Mutating a minibinder against a DUF5655 protein

The binder covers a largely hydrophobic surface formed by a helix, several strands and nearby loops of a DUF5655 domain-containing protein from the PVC group of bacteria. All structures and binding effects here are computed, not measured.

Target, possibly one domain of the protein: MKSGDPSPIEDLMLLIETKRHSPSDTLDVVSSAARWLKSALKGAEIDFQYSSCDVDYYGFSSFTITRIYEGQRVVLNLKIAEIRSSPYVFAEVHAGDQPSQLQFPFFGNIRSDDDRDLLLHYTADFILSTTPA

Starting binder, with three helices: DKSEREEYLKERMKRVVEQLKRIDPDDEEAQIRLFLQLLFLVSSLKEVNPDLSDEDIREILKKLA

Modelled complex:
Amino acid sequence: MKSGDPSPIEDLMLLIETKRHSPSDTLDVVSSAARWLKSALKGAEIDFQYSSCDVDYYGFSSFTITRIYEGQRVVLNLKIAEIRSSPYVFAEVHAGDQPSQLQFPFFGNIRSDDDRDLLLHYTADFILSTTPA
Amino acid sequence: DKSEREEYLKERMKRVVEQLKRIDPDDEEAQIRLFLQLLFLVSSLKEVNPDLSDEDIREILKKLA
């Protein structure tokens, strides 16, 4: 039964329920942010593979940037999700067959001009660090 | 394999839920960061096992809490 105090888990359950009942609002926020990021990556001439995860319930856009560095596949994955009408981006970096460790070396709000700049600098740094000398 | 990926995702969800219980309730940025991690994990779980219903997801999260 419910306790007297709200908890972060109850807040997460409410967030999930809201997304389930208003999925078009989530899609609008994520799609707009994804269009910006697509344009920014294309303008920087960065190759990426785009996909969207399960738009029916949680709505994600995912950008996969794959590099070959020192004979190993190194991947940067940028994911965009909506929380309370704001588009947030998470980064994950994978080398070889390592499983994701949920260490998110980048996190930002795409509506923030500063975070947009930081995201692009972060992505450029990833490209440079995986480019042979 | 598919079964190993599901268990890995559930284990990671448990660790994020434990972190949510420990953070300062006034630290909104930390809460948003952890909520995003959980949403990504739930989305990944549904991709690995598309047969999971919304009620299944709720039960998994309640069990982890």

Mutations always name binder residues. Each variant is compared with the parent sequence, the best design so far.

After Pro25Arg + Glu29Arg + Ile32Thr, how well does this binder bind? Much better, the prediction says. Loop residue 25, previously without a steady partner, forms a salt bridge with target Asp11. On helix 2, Arg29 pairs with target Asp115 and hydrogen-bonds to the backbone of Phe107, while Thr32 keeps isoleucine's packing and adds a hydrogen bond to target Arg84. Complementary charges plausibly help, though no mutation is isolated. This becomes the parent sequence.

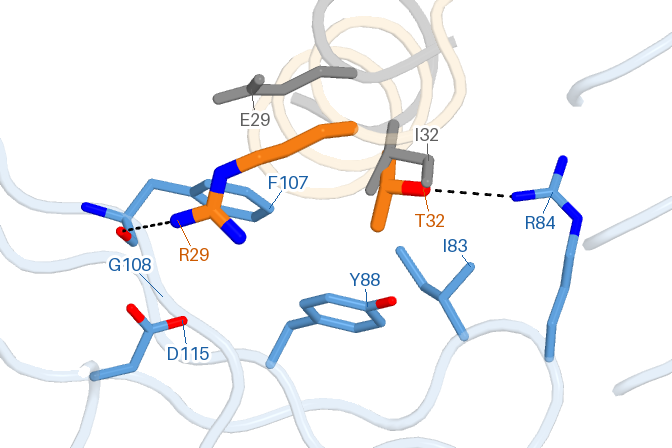
Ile32Thr and Glu29Arg near target Arg84, Phe107 and Asp115, with old side chains gray, new ones orange and target residues blue. Here and below, any dashes link polar atoms that lie close in one sampled model; the text goes by what most predictions agree on, which may be fewer bonds.

Is predicted binding stronger or weaker with Tyr8Leu + Leu39Gly + Leu61Ile? Far weaker. Position 8, on helix 1, loses target Gln98; Gly39 gives up packing against target Ile16 and Tyr58; and Ile61, on helix 3, only grazes target Leu12. Glycine probably leaves a cavity and may loosen its helix.

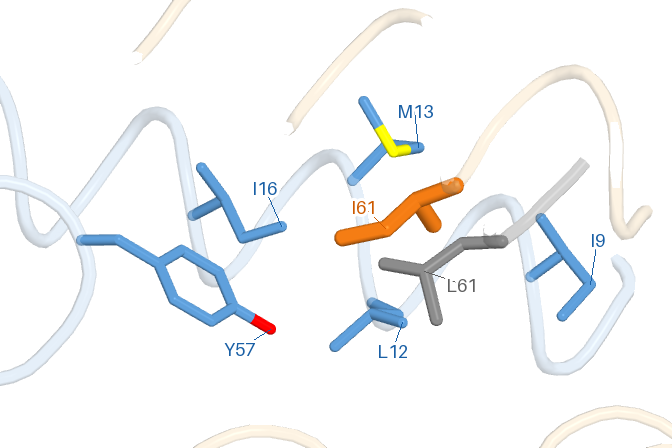
Leu61Ile beside target Leu12, Met13 and Ile16.

Would Arg5Asn + Gln37Tyr + Phe40Tyr + Ser43Tyr disrupt binding? Yes, severely in the prediction, which finds no reliable placement for the binder. Positions 37, 40 and 43 originally meet target Phe90 or Phe60. Three tyrosines might crowd that surface, but there are no dependable new contacts to check.

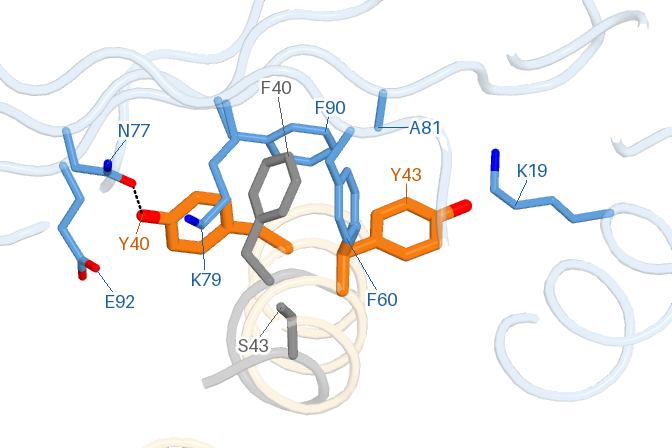
Phe40Tyr and Ser43Tyr near target Phe60, Lys79 and Phe90.

How does the binder fare after Arg5His + Leu36Phe + Asp54Ile? Probably much worse. Phe36 touches more of the target's strands than leucine does, yet neighboring binder residues lose contacts, suggesting that the ring fits poorly. Ile54 also forfeits a hydrogen bond to target Tyr57.

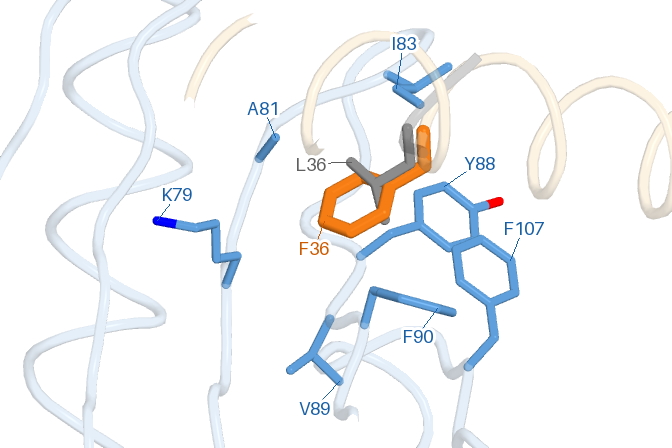
Leu36Phe against target Ile83, Tyr88, Phe90 and Phe107.

Which word suits predicted binding for Arg33Val + Gln37Arg + Ile57Pro, stronger or weaker? Weaker, by a wide margin, with no trustworthy complex emerging. Arg33 and Gln37 normally rest on target Phe107 and Phe90. Ile57 has no steady partner, but proline lacks a backbone amide hydrogen and could distort helix 3.

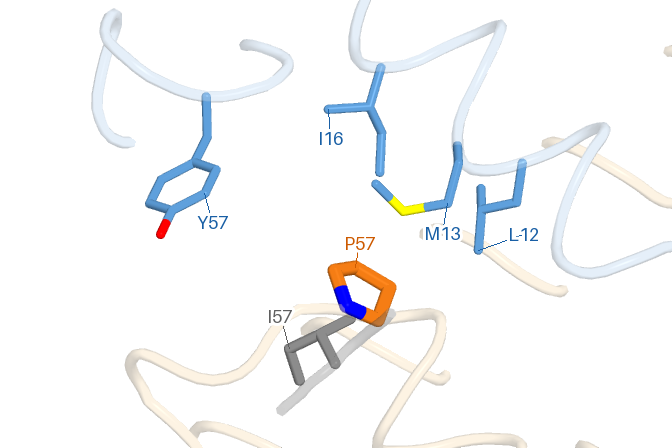
Ile57Pro near target Met13, Ile16 and Tyr57.

Would Arg5Lys + Arg33Val + Leu38Val + Ser43Met disturb binding? Yes, it is predicted to weaken. The valines still touch target Phe107 and Leu12, and Met43 reaches beyond target Phe60 to Cys53 and Tyr58. However, binder Leu36 and Gln37 lose packing on the target's strands, so a local gain may be outweighed elsewhere.

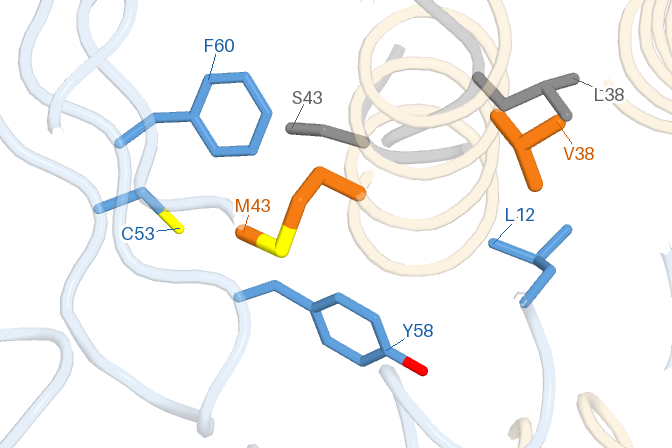
Ser43Met and Leu38Val with target Leu12, Cys53, Tyr58 and Phe60.

After Lys21His + Leu39Phe + Phe40Tyr + Arg58Met, how well does it bind? Probably about as well as before. Phe39 spreads onto target Leu12, Leu15 and Ile83, while Tyr40 trades target Ala81 and Phe90 for Leu102. Position 39 seems to have room for a larger hydrophobe, but the parent sequence stays.

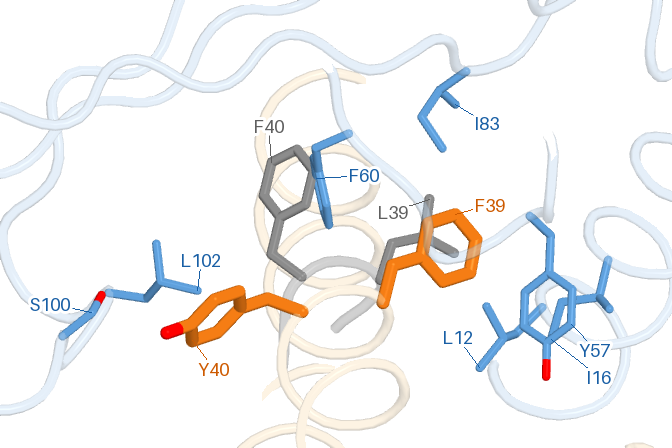
Leu39Phe and Phe40Tyr near target Leu12, Ile16, Phe60 and Leu102.

Is the Gln31Ile + Arg33Lys + Glu47Lys + Arg58Ile variant a stronger or weaker binder? Weaker, as modelled. Ile31 cannot keep glutamine's hydrogen bond to target Arg84, Lys33 only brushes target Phe107, and Ile58 scarcely reaches target Met13. Lys47 finds no partner. Keeping the positive charge at 33 may not be enough to replace arginine.

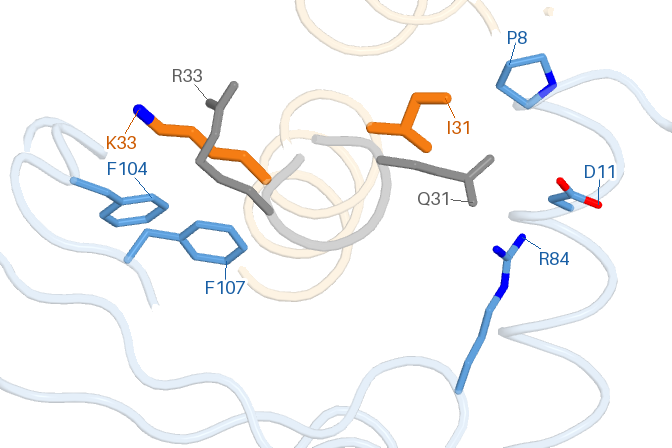
Arg33Lys and Gln31Ile near target Arg84, Phe104 and Phe107.

Would Leu20Val + Lys21Arg + Leu39Glu + Lys46Gly upset binding? Yes, a large loss is predicted, and the binder's position becomes uncertain. Leu20 ordinarily covers target Pro8, while Leu39 and Lys46 lean on target Tyr58. Burying glutamate in leucine's greasy site is likely costly.

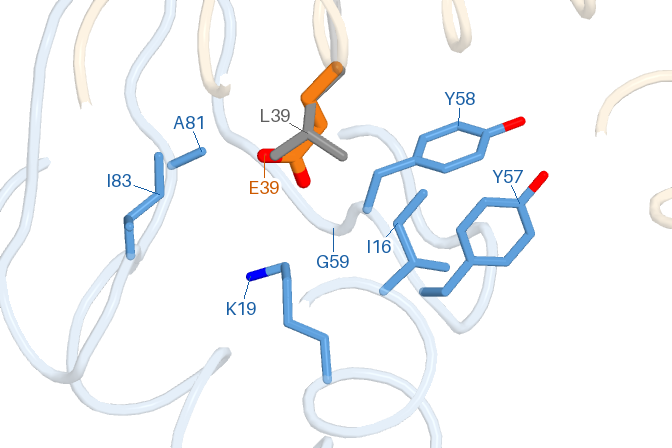
Leu39Glu near target Ile16, Lys19 and Tyr58, with the variant overlaid on the parent's pose.

What happens to binding after Tyr8Trp + Leu36Ile + Asp54Arg? It probably gets much worse. Ile36 keeps target Ile83 and Phe90 but loses Tyr88 and Phe107, perhaps because isoleucine branches closer to the backbone. Arg54 drops the hydrogen bond to target Tyr57, and Trp8 makes only glancing contact.

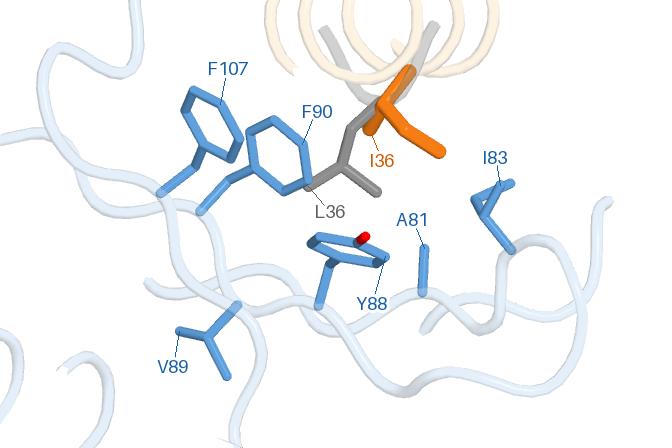
Leu36Ile among target Ile83, Tyr88, Phe90 and Phe107.

Does Leu20Glu + Arg29His + Arg58His make predicted binding stronger or weaker? Much weaker. His29 still touches target Phe107 but loses both its backbone hydrogen bond and the bridge to target Asp115. Glu20 puts charge against nonpolar target Pro8. A new hydrogen bond from His58 to target Glu17 apparently cannot compensate.

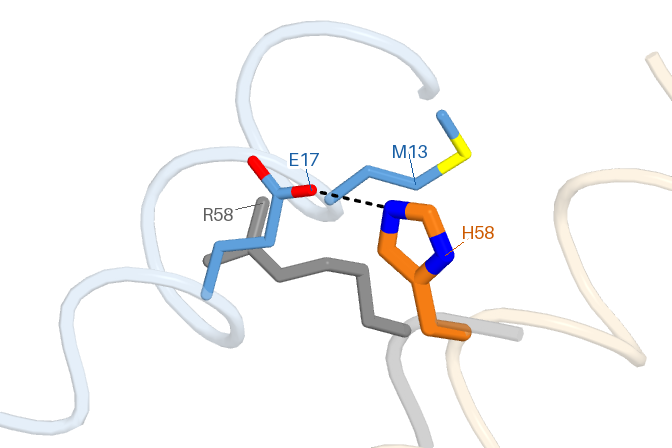
Arg58His beside target Met13 and Glu17.

Would Arg5Ala + Leu38Ile + Phe40His + Ala65Lys disrupt binding? No, predicted binding looks undisturbed. His40 exchanges some hydrophobic packing for hydrogen bonds to target Lys79 and Glu92, suggesting that this site accepts a polar ring. Ile38 keeps target Leu12, and terminal Lys65 pairs with target Glu10. The parent sequence is retained.

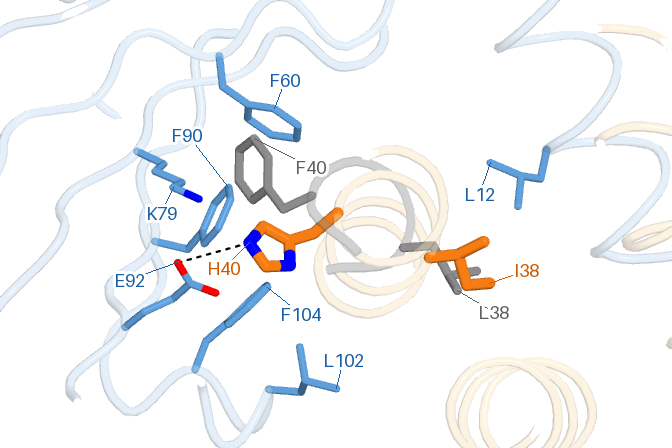
Phe40His and Leu38Ile with target Leu12, Lys79, Phe90 and Glu92.

After Lys21Arg + Arg25Asn + Arg33Gln, how well does this binder bind? Probably less well. Neutral Asn25 loses the salt bridge to target Asp11, while Gln33 still packs against target Phe107 and position 21 has little contact to lose. The missing charge pair is a plausible cause.

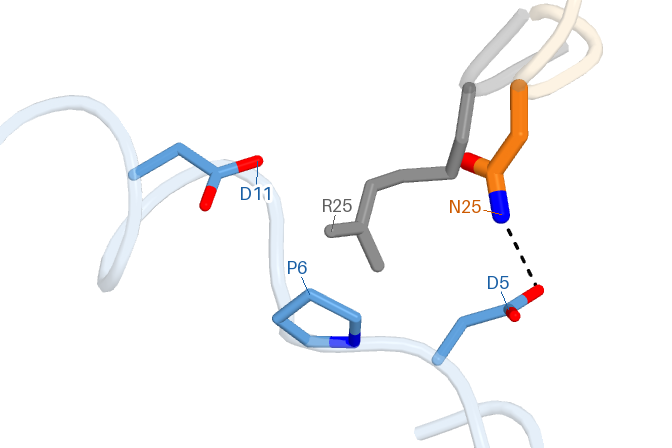
Arg25Asn near target Asp5, Pro6 and Asp11.

Stronger or weaker: what is predicted for Phe35Gln + Phe40Tyr + Ala65Gln? Stronger. Gln35 replaces packing on the target's helix with hydrogen bonds to target Arg84 and the Pro8 backbone. Tyr40 extends to target Leu102 and Phe104, and Gln65 bonds to target Ser7. Binder Tyr8, Arg12 and Arg33 also gain backbone bonds along the target's 101–104 loop. Phe40Tyr appears in earlier variants without a gain, so the credit belongs to the combination, which becomes the parent sequence.

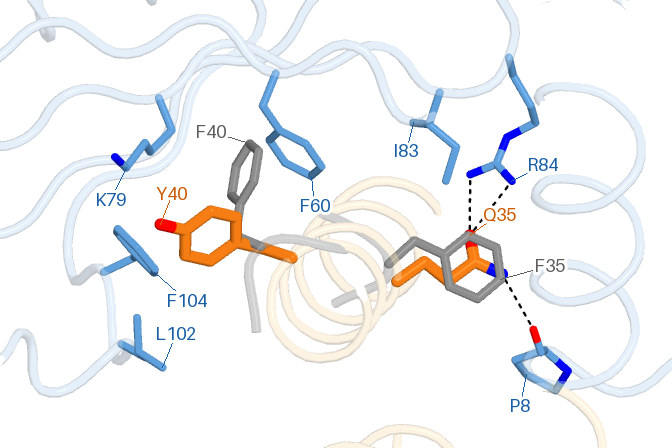
Phe40Tyr and Phe35Gln near target Pro8, Arg84, Leu102 and Phe104.

Would Arg33Asp + Leu36Ala + Ser43Met + Leu61Val disturb binding? Yes, greatly, according to the prediction. The binder shifts, Asp33 loses arginine's hydrogen bonds to the backbone of target Phe104 and Pro105, and little Ala36 no longer reaches target Tyr88. Helix 2 probably loses two anchors together.

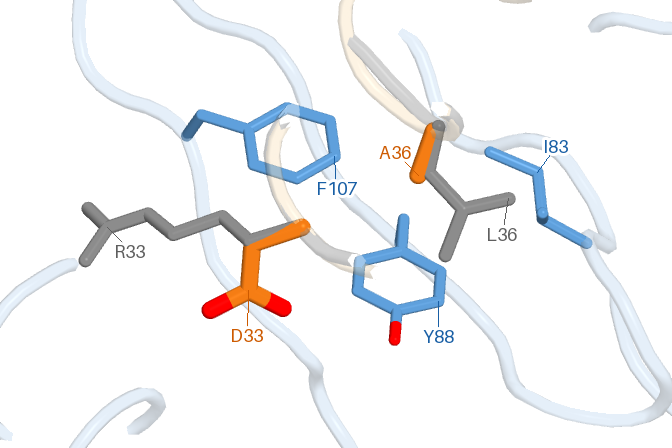
Leu36Ala and Arg33Asp near target Ile83, Tyr88 and Phe107, with the old binder overlaid on the new pose.

How well does it bind after Ser43Met + Glu47Lys + Arg58Ile + Leu64Glu? Probably better than before. Met43 adds target Cys53 and Val55 to serine's contacts, Lys47 forms a salt bridge with target Asp54, and Ile58 nestles against target Ile9, Leu12 and Met13. Glu64 has no steady partner. The first three mutations also occur in poorer variants, all altering Arg33, so their value may depend on context. This becomes the parent sequence.

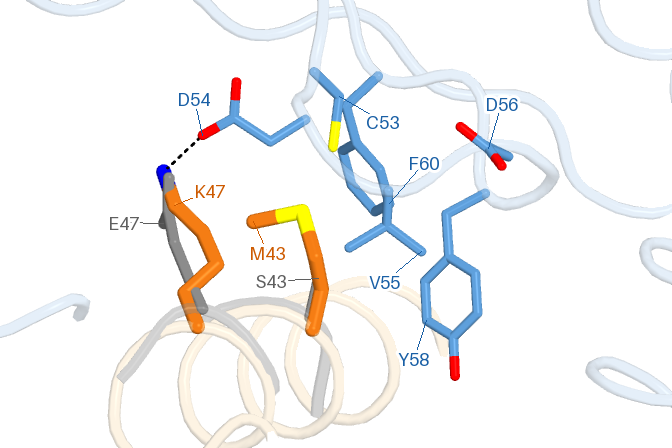
Ser43Met and Glu47Lys by target Cys53, Asp54, Val55 and Tyr58.

Is predicted binding stronger or weaker for Leu20Gln + Arg33Leu + Asp54Tyr + Leu61Phe? Far weaker. Leu33 cannot supply arginine's hydrogen bonds, and Tyr54 gives up aspartate's bridge to target Arg20 and bonds to target Tyr57 and Tyr58. The binder shifts, and helix 1 loses backbone bonds to the target's loop. The new packing seems a poor substitute.

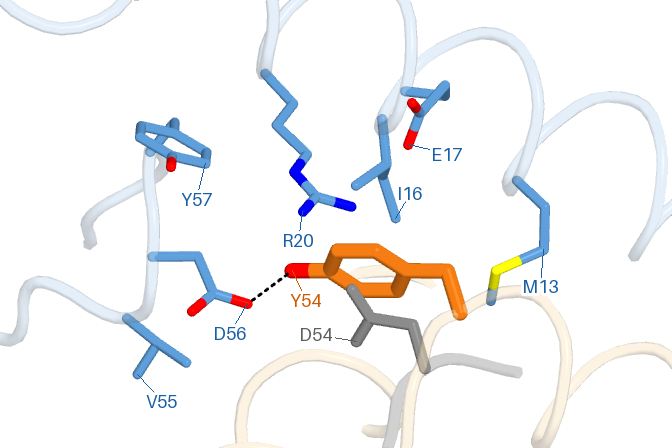
Asp54Tyr near target Ile16, Arg20, Asp56 and Tyr57.

The best design overall therefore carries Pro25Arg + Glu29Arg + Ile32Thr + Phe35Gln + Phe40Tyr + Ser43Met + Glu47Lys + Arg58Ile + Leu64Glu + Ala65Gln. It is predicted to bind far better than the start, with a confidently modelled interface.

Final binder: DKSEREEYLKERMKRVVEQLKRIDRDDERAQTRLQLQLLYLVMSLKKVNPDLSDEDIIEILKKEQ

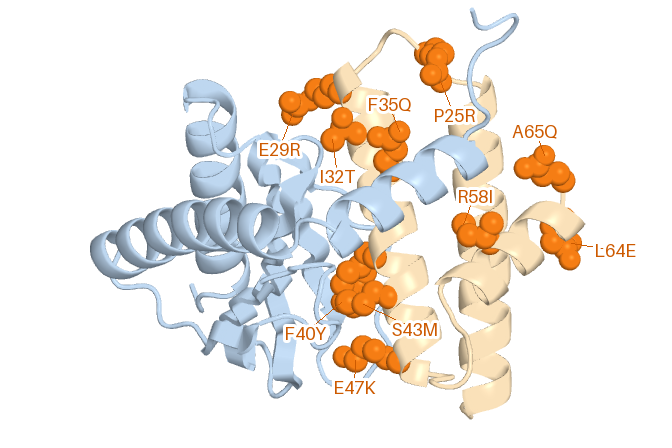
The final complex, with the target pale blue, the binder pale orange and side chains that differ from the start as orange spheres.

The predictions favor a well-fitted hydrophobic center on helix 2: leucine at 36 against target Ile83, Tyr88 and Phe107, leucine or phenylalanine at 39, and an aromatic ring at 40. Binder Leu20, Ile58 and Leu61 cover the target's helix, and Met43 reaches toward target Val55.

Around that center, they favor matched polar partners: binder Arg25, Arg29 and Lys47 for target Asp11, Asp115 and Asp54; binder Thr32 and Gln35 for target Arg84; binder Arg33 for the loop backbone; and binder Asp54 for target Arg20. They disfavor glycine or charge at 39, proline within helix 3, and replacing Leu20, Arg33, Leu36, Asp54 or Leu61 of the binder, although each of these lessons comes from mutations made in combination.